Biochemist: The target is a Clostridium acyl carrier protein: MIDNNTKIGLKKQIKKYLSELMDVNTEDIMDDVDLTEMGATSMVIIQLYVILQEEYGISLDATVDLYKSISLNEIVENIEKTKIDLEDIVG

The starting binder is an antibody Fv: VH: QVQLVQSGAEVKKPGASVKVSCKASGYNFTTHIINWVRQATGQGLEWMGWIFPYVGIAGYAQKFQGRVTMTRNTSISTAYMELSSLRSEDTAVYYCARLSHSGPKEAMDYWGQGTTVTVSS VL: QSVLTQPPSVSAAPGQKVTISCSGSSSKIGRVPISWYQQLPGTAPKLLIYDNDERPSGIPDRFSGSKSGTSATLGITGLQTGDEADYYCGTLLFGGDFYFVFGGGTKLTVL

How does it sit?

Structural biologist: Every structure and outcome here is computed rather than measured. H: and L: mark the binder's heavy and light chains, each numbered sequentially; unprefixed residues are the target's.

The site is mostly helical. In CDR-H2, H:Phe52 lies against Leu21, Gln47, Val50 and Ile51, while H:Tyr54 hydrogen-bonds to Glu20. CDR-H1 meets Leu21 and Gln47, CDR-H3 covers Thr41, Met43 and Val44, and CDR-L3 reaches Met43, Ile46 and Leu66.

Biochemist: What does H:I33L/H:H101Y do to affinity?

Structural biologist: It lowers predicted affinity sharply. In the parent sequence, H:Ile33 in CDR-H1 touches Gln47, while H:His101 in CDR-H3 touches Val44 and hydrogen-bonds to the Leu21 backbone. The variant cannot be placed reliably, and neither substitution can be blamed alone.

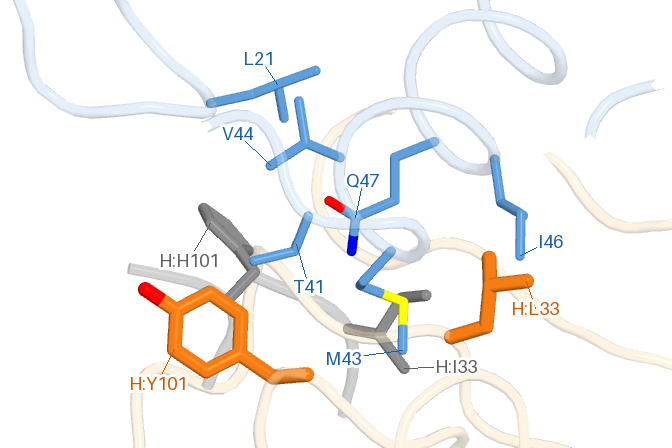
H:I33L/H:H101Y near Leu21, Val44 and Gln47, with old side chains gray, new ones orange and target residues blue. Each close-up shows one of several predicted models, with close polar atoms joined by dashes; a bond that most other predictions lack is treated as absent in the text.

Biochemist: How would you rate H:F52W?

Structural biologist: Very harmful, by prediction. The phenyl ring sits among Leu21, Gln47, Val50 and Ile51, and tryptophan yields no dependable binding arrangement. Its larger ring may not fit this mostly nonpolar patch.

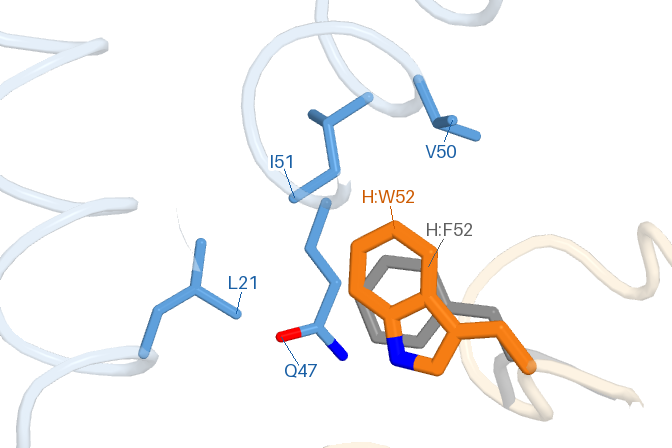
H:F52W with Leu21, Gln47, Val50 and Ile51.

Biochemist: Does H:I33W reduce affinity?

Structural biologist: No, predicted affinity stays about level, so the parent sequence stands. Tryptophan keeps the Gln47 contact and adds Met43, which H:Trp50 now touches too. Meanwhile L:Phe94 trades Ile46 and Leu66 for Thr63, so gains and losses may cancel.

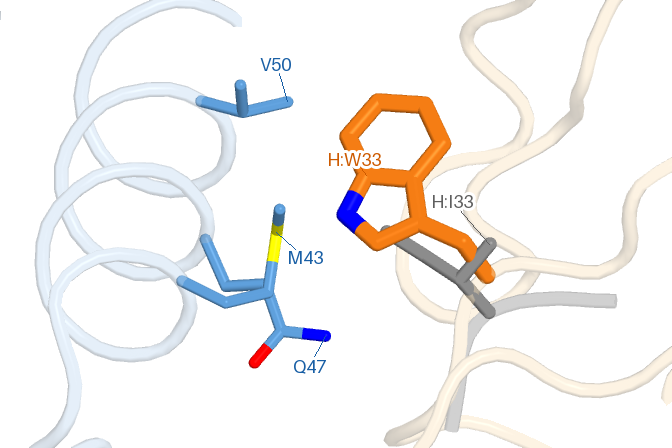
H:I33W with Met43, Gln47 and Val50.

Biochemist: Can I order H:K105Y without worrying about losing binding?

Structural biologist: Yes, binding is expected to hold steady, though the substitution is not carried forward. This CDR-H3 lysine rests against Thr41 in a target loop, which tyrosine only grazes. L:Arg31 picks up Tyr67, with no evident net benefit.

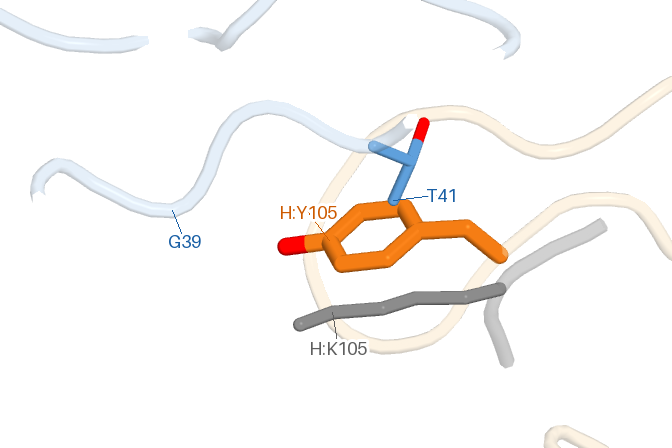
H:K105Y beside Gly39 and Thr41.

Biochemist: How would you categorise H:E106G?

Structural biologist: Affinity-reducing in the predictions. The CDR-H3 glutamate lies against Met43, and with glycine the binder's placement becomes uncertain. Removing the side chain probably costs that packing and may loosen the loop.

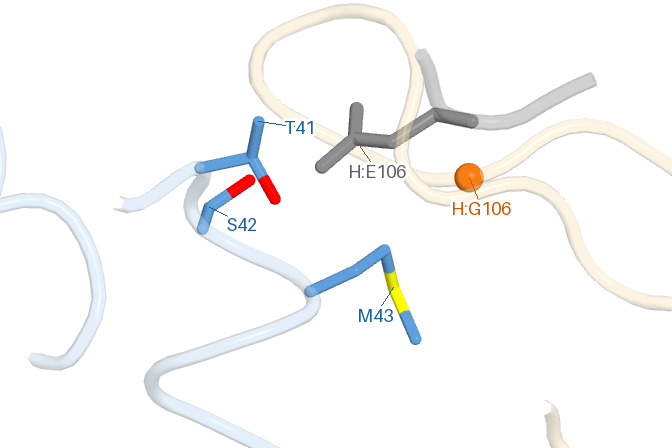
H:E106G near Thr41, Ser42 and Met43.

Biochemist: What does H:F52I do?

Structural biologist: It lowers computed affinity. No trustworthy arrangement replaces the ring's contacts around Val50 and Ile51. Isoleucine is still hydrophobic, which suggests that shape matters here too.

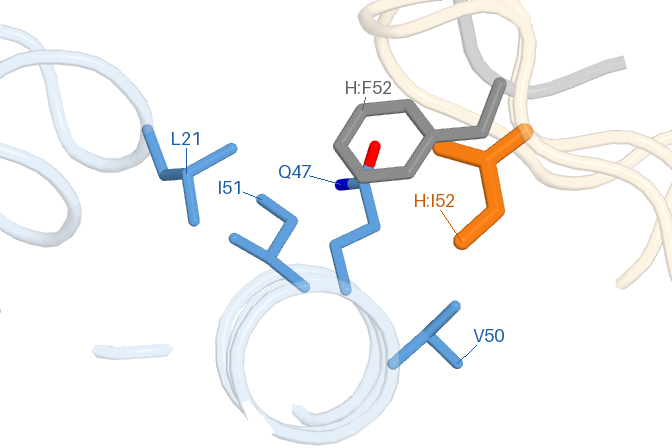
H:F52I with Leu21, Gln47, Val50 and Ile51.

Biochemist: How does H:F52L rate?

Structural biologist: Most likely harmful, going by the predictions. The complex is too uncertain to show leucine's contacts. It branches differently from isoleucine, but both lack the flat aromatic face that seems to suit this patch.

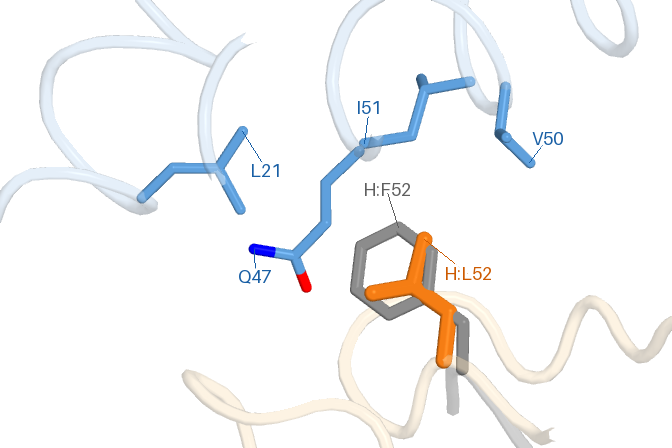
H:F52L with Leu21, Gln47, Val50 and Ile51.

Biochemist: Does H:F52L/H:H101L reduce affinity?

Structural biologist: Yes, predicted affinity falls, and the binding geometry is again unresolved. Besides losing the phenyl ring, this variant replaces histidine with a side chain unable to hydrogen-bond to the Leu21 backbone. H:F52L is unfavorable alone, so the effect of H:H101L is unclear.

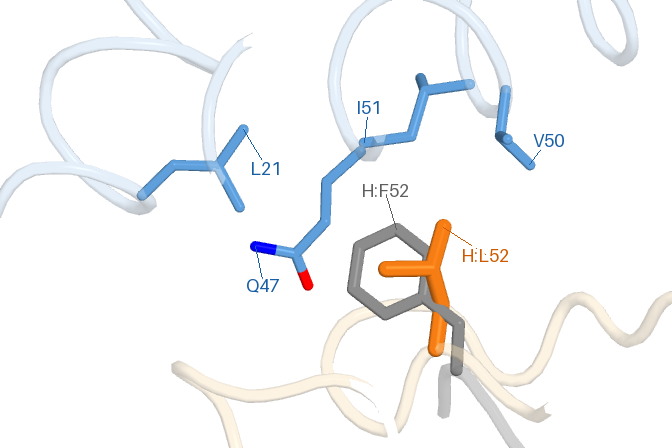
The H:F52L substitution of the pair, near Leu21, Gln47, Val50 and Ile51.

Biochemist: Can I order H:I33Q and expect to keep binding?

Structural biologist: No, binding is predicted to drop. Isoleucine packs against Gln47, whereas the glutamine variant has no clear placement. Since tryptophan is tolerated, polarity seems a likelier problem than size.

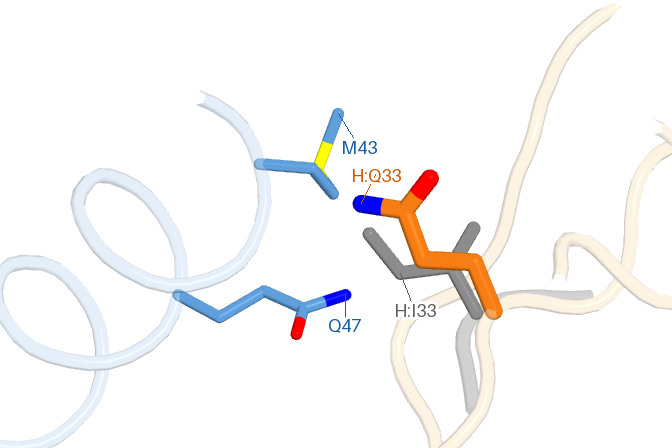
H:I33Q beside Met43 and Gln47.

Biochemist: Which category does H:H101N fall into?

Structural biologist: Affinity-enhancing, as modelled, and it becomes the parent sequence. Asparagine keeps histidine's hydrogen bond to the Leu21 backbone and its Val44 contact. It adds a hydrogen bond to Gln47, packing against Met43, and a bond from its own backbone to Thr41. A compact amide can both donate and accept hydrogen bonds, which may suit these closely spaced partners. Elsewhere, H:Val55 gains contact with Glu55.

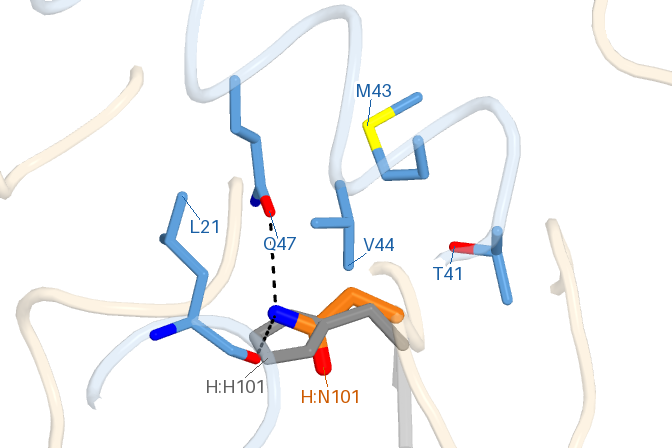
H:H101N among Leu21, Thr41, Met43, Val44 and Gln47.

Biochemist: What does H:F52Y do on that background?

Structural biologist: It lowers predicted affinity greatly. Phenylalanine here contacts Gln47, Val50 and Ile51, while tyrosine leaves no convincing complex. The added hydroxyl may crowd the patch or be buried without a partner.

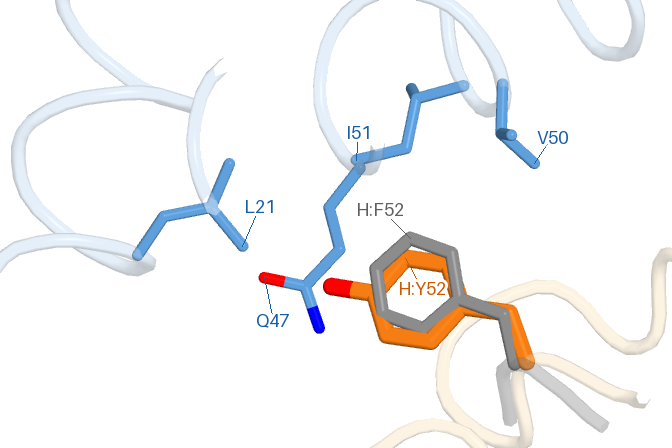
H:F52Y with Leu21, Gln47, Val50 and Ile51.

Biochemist: How would you rate H:I33A/H:N101H?

Structural biologist: Strongly harmful in the predictions, and the binder shifts position. Alanine touches Met43 instead of Gln47. Histidine lies against Thr41 and Met43 without asparagine's hydrogen bonds. H:Thr31 loses its bond to Gln47, H:Phe52 trades Ile51 for Ile46, and H:Tyr54 trades Tyr17 for Leu21. Either substitution could contribute to that rearrangement.

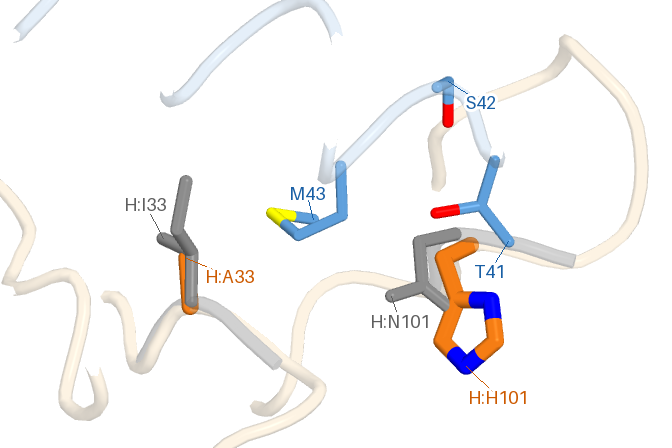
H:I33A/H:N101H near Thr41, Ser42 and Met43, with the old binder laid onto the new pose.

Biochemist: Does H:I57K reduce affinity?

Structural biologist: No, it raises predicted affinity and joins H:H101N in the parent sequence. Isoleucine at this CDR-H2 position touches only Glu54 on this background, while lysine reaches Val50 too. Its long hydrocarbon stem can pack while its positive tip plausibly complements the glutamate.

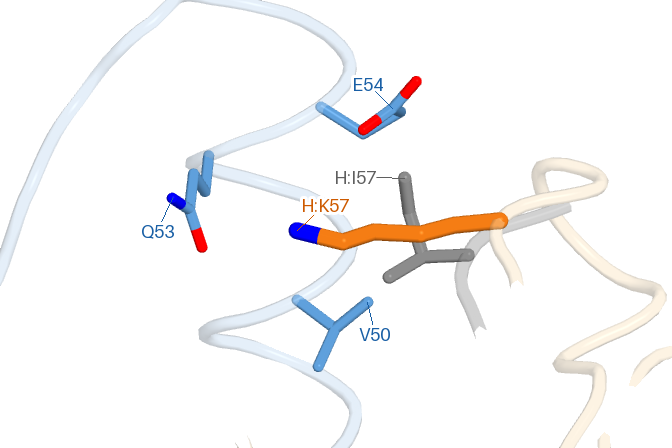
H:I57K beside Val50, Gln53 and Glu54.

Biochemist: Can I order H:Y54L/H:E106G without risking binding?

Structural biologist: No, a large drop is predicted. Leucine keeps Ile51 but loses tyrosine's packing with Tyr17 and Glu20 and its hydrogen bond to Glu20. In the parent sequence, H:Glu106 hydrogen-bonds to Ser42 and Tyr67 and lies against Met43 and Tyr67; glycine merely brushes Met43. New packing elsewhere, including H:Trp50 against Val50, apparently cannot compensate. The share due to H:Y54L is not isolated.

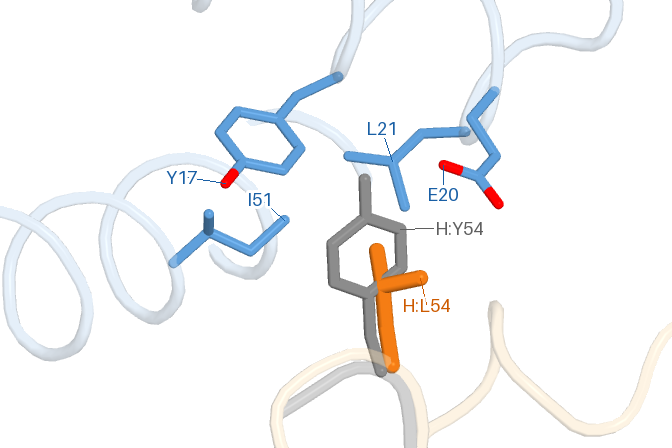
The H:Y54L substitution of the pair, with Tyr17, Glu20, Leu21 and Ile51.

Biochemist: How would you categorise H:T31L/H:V55Y?

Structural biologist: Strongly affinity-reducing, as computed. H:Thr31 touches Leu21 and bonds to Gln47 through its own backbone, while H:Val55 fits against Ile51, Glu54 and Glu55. Both replacements are bulkier, so crowding is possible, but the variant's placement is too doubtful for contacts to explain the result.

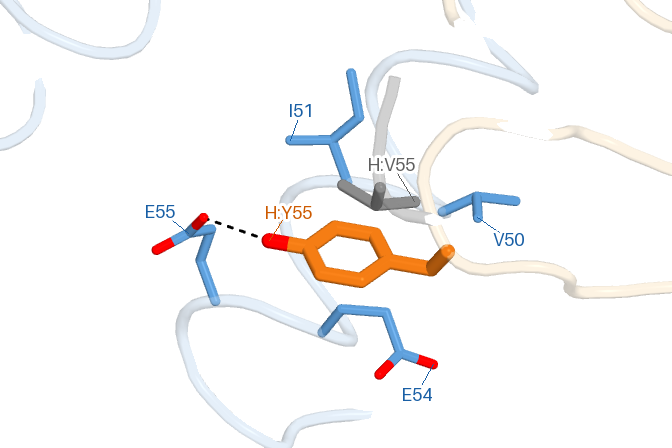
The H:V55Y substitution of the pair, near Val50, Ile51, Glu54 and Glu55.

Biochemist: What does H:K105D/L:F94T do to affinity?

Structural biologist: It raises predicted affinity, and both substitutions are kept. Aspartate retains the Thr41 contact and adds hydrogen bonds to the Ser42 side chain and the backbones of Ser42 and Met43. These residues begin a helix, where exposed backbone NH groups often welcome a carboxylate.

In CDR-L3, threonine gives up phenylalanine's packing with Ile46 and Leu66 and just skims Thr63. Elsewhere, H:Trp50 gains Val50, H:Val55 loses Glu55, and H:Asn101 recovers a Leu21 backbone bond missing from the parent's model. The aspartate's bonds are an appealing explanation, but neither substitution appears alone.

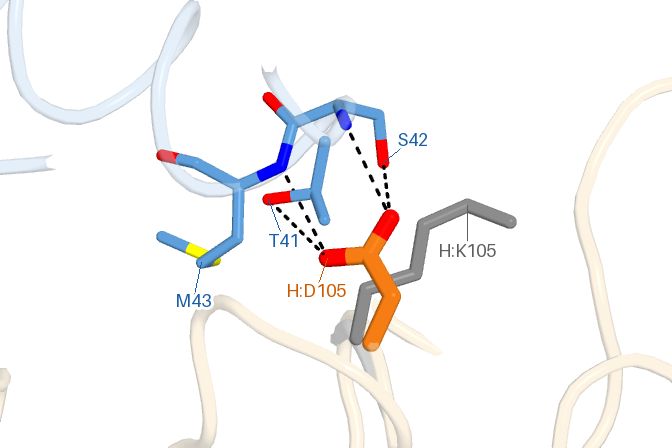
The H:K105D substitution of the pair, beside Thr41, Ser42 and Met43.

Biochemist: Which design ranks highest overall?

Structural biologist: H:I57K/H:H101N/H:K105D/L:F94T, which is predicted to bind far better than the start, with a confidently modelled interface. Its sequence is: VH: QVQLVQSGAEVKKPGASVKVSCKASGYNFTTHIINWVRQATGQGLEWMGWIFPYVGKAGYAQKFQGRVTMTRNTSISTAYMELSSLRSEDTAVYYCARLSNSGPDEAMDYWGQGTTVTVSS VL: QSVLTQPPSVSAAPGQKVTISCSGSSSKIGRVPISWYQQLPGTAPKLLIYDNDERPSGIPDRFSGSKSGTSATLGITGLQTGDEADYYCGTLLTGGDFYFVFGGGTKLTVL

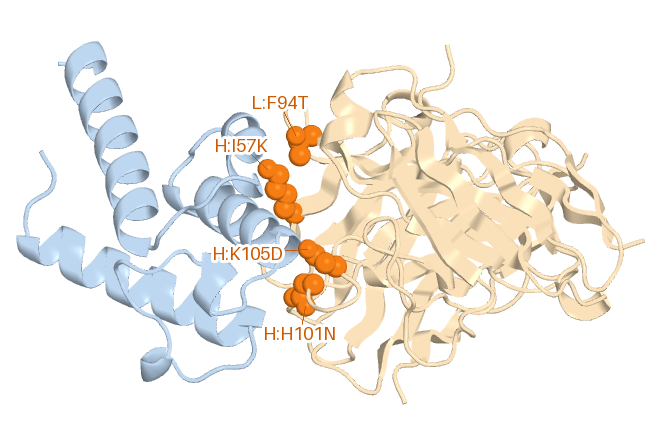
The whole complex, with the target pale blue, the binder pale orange and side chains that differ from the start as orange spheres.

Biochemist: So what does this target want from a binder?

Structural biologist: The predictions favor a closely fitted nonpolar core with polar partners around it. In CDR-H2, that means H:Phe52 against Gln47, Val50 and Ile51, H:Tyr54 bonding to Glu20, and compact H:Val55. Long, positive H:Lys57 forms a salt bridge with Glu54 and a hydrogen bond to Gln53 in this design.

In CDR-H3, they favor a small amide, H:Asn101, linking Leu21, Thr41 and Gln47, and acidic H:Asp105 and H:Glu106 bonding to Ser42, although the aspartate's support comes jointly with L:Thr94. H:Leu99 and L:Leu92 cover Met43, while L:Phe98 covers Ile46 and Val50.

They disfavor larger, hydroxylated or aliphatic replacements for H:Phe52, glutamine in place of H:Ile33, and glycine in place of H:Glu106. Enlarging H:Thr31 or H:Val55 and shrinking H:Tyr54 also look risky, though that evidence comes only from paired substitutions.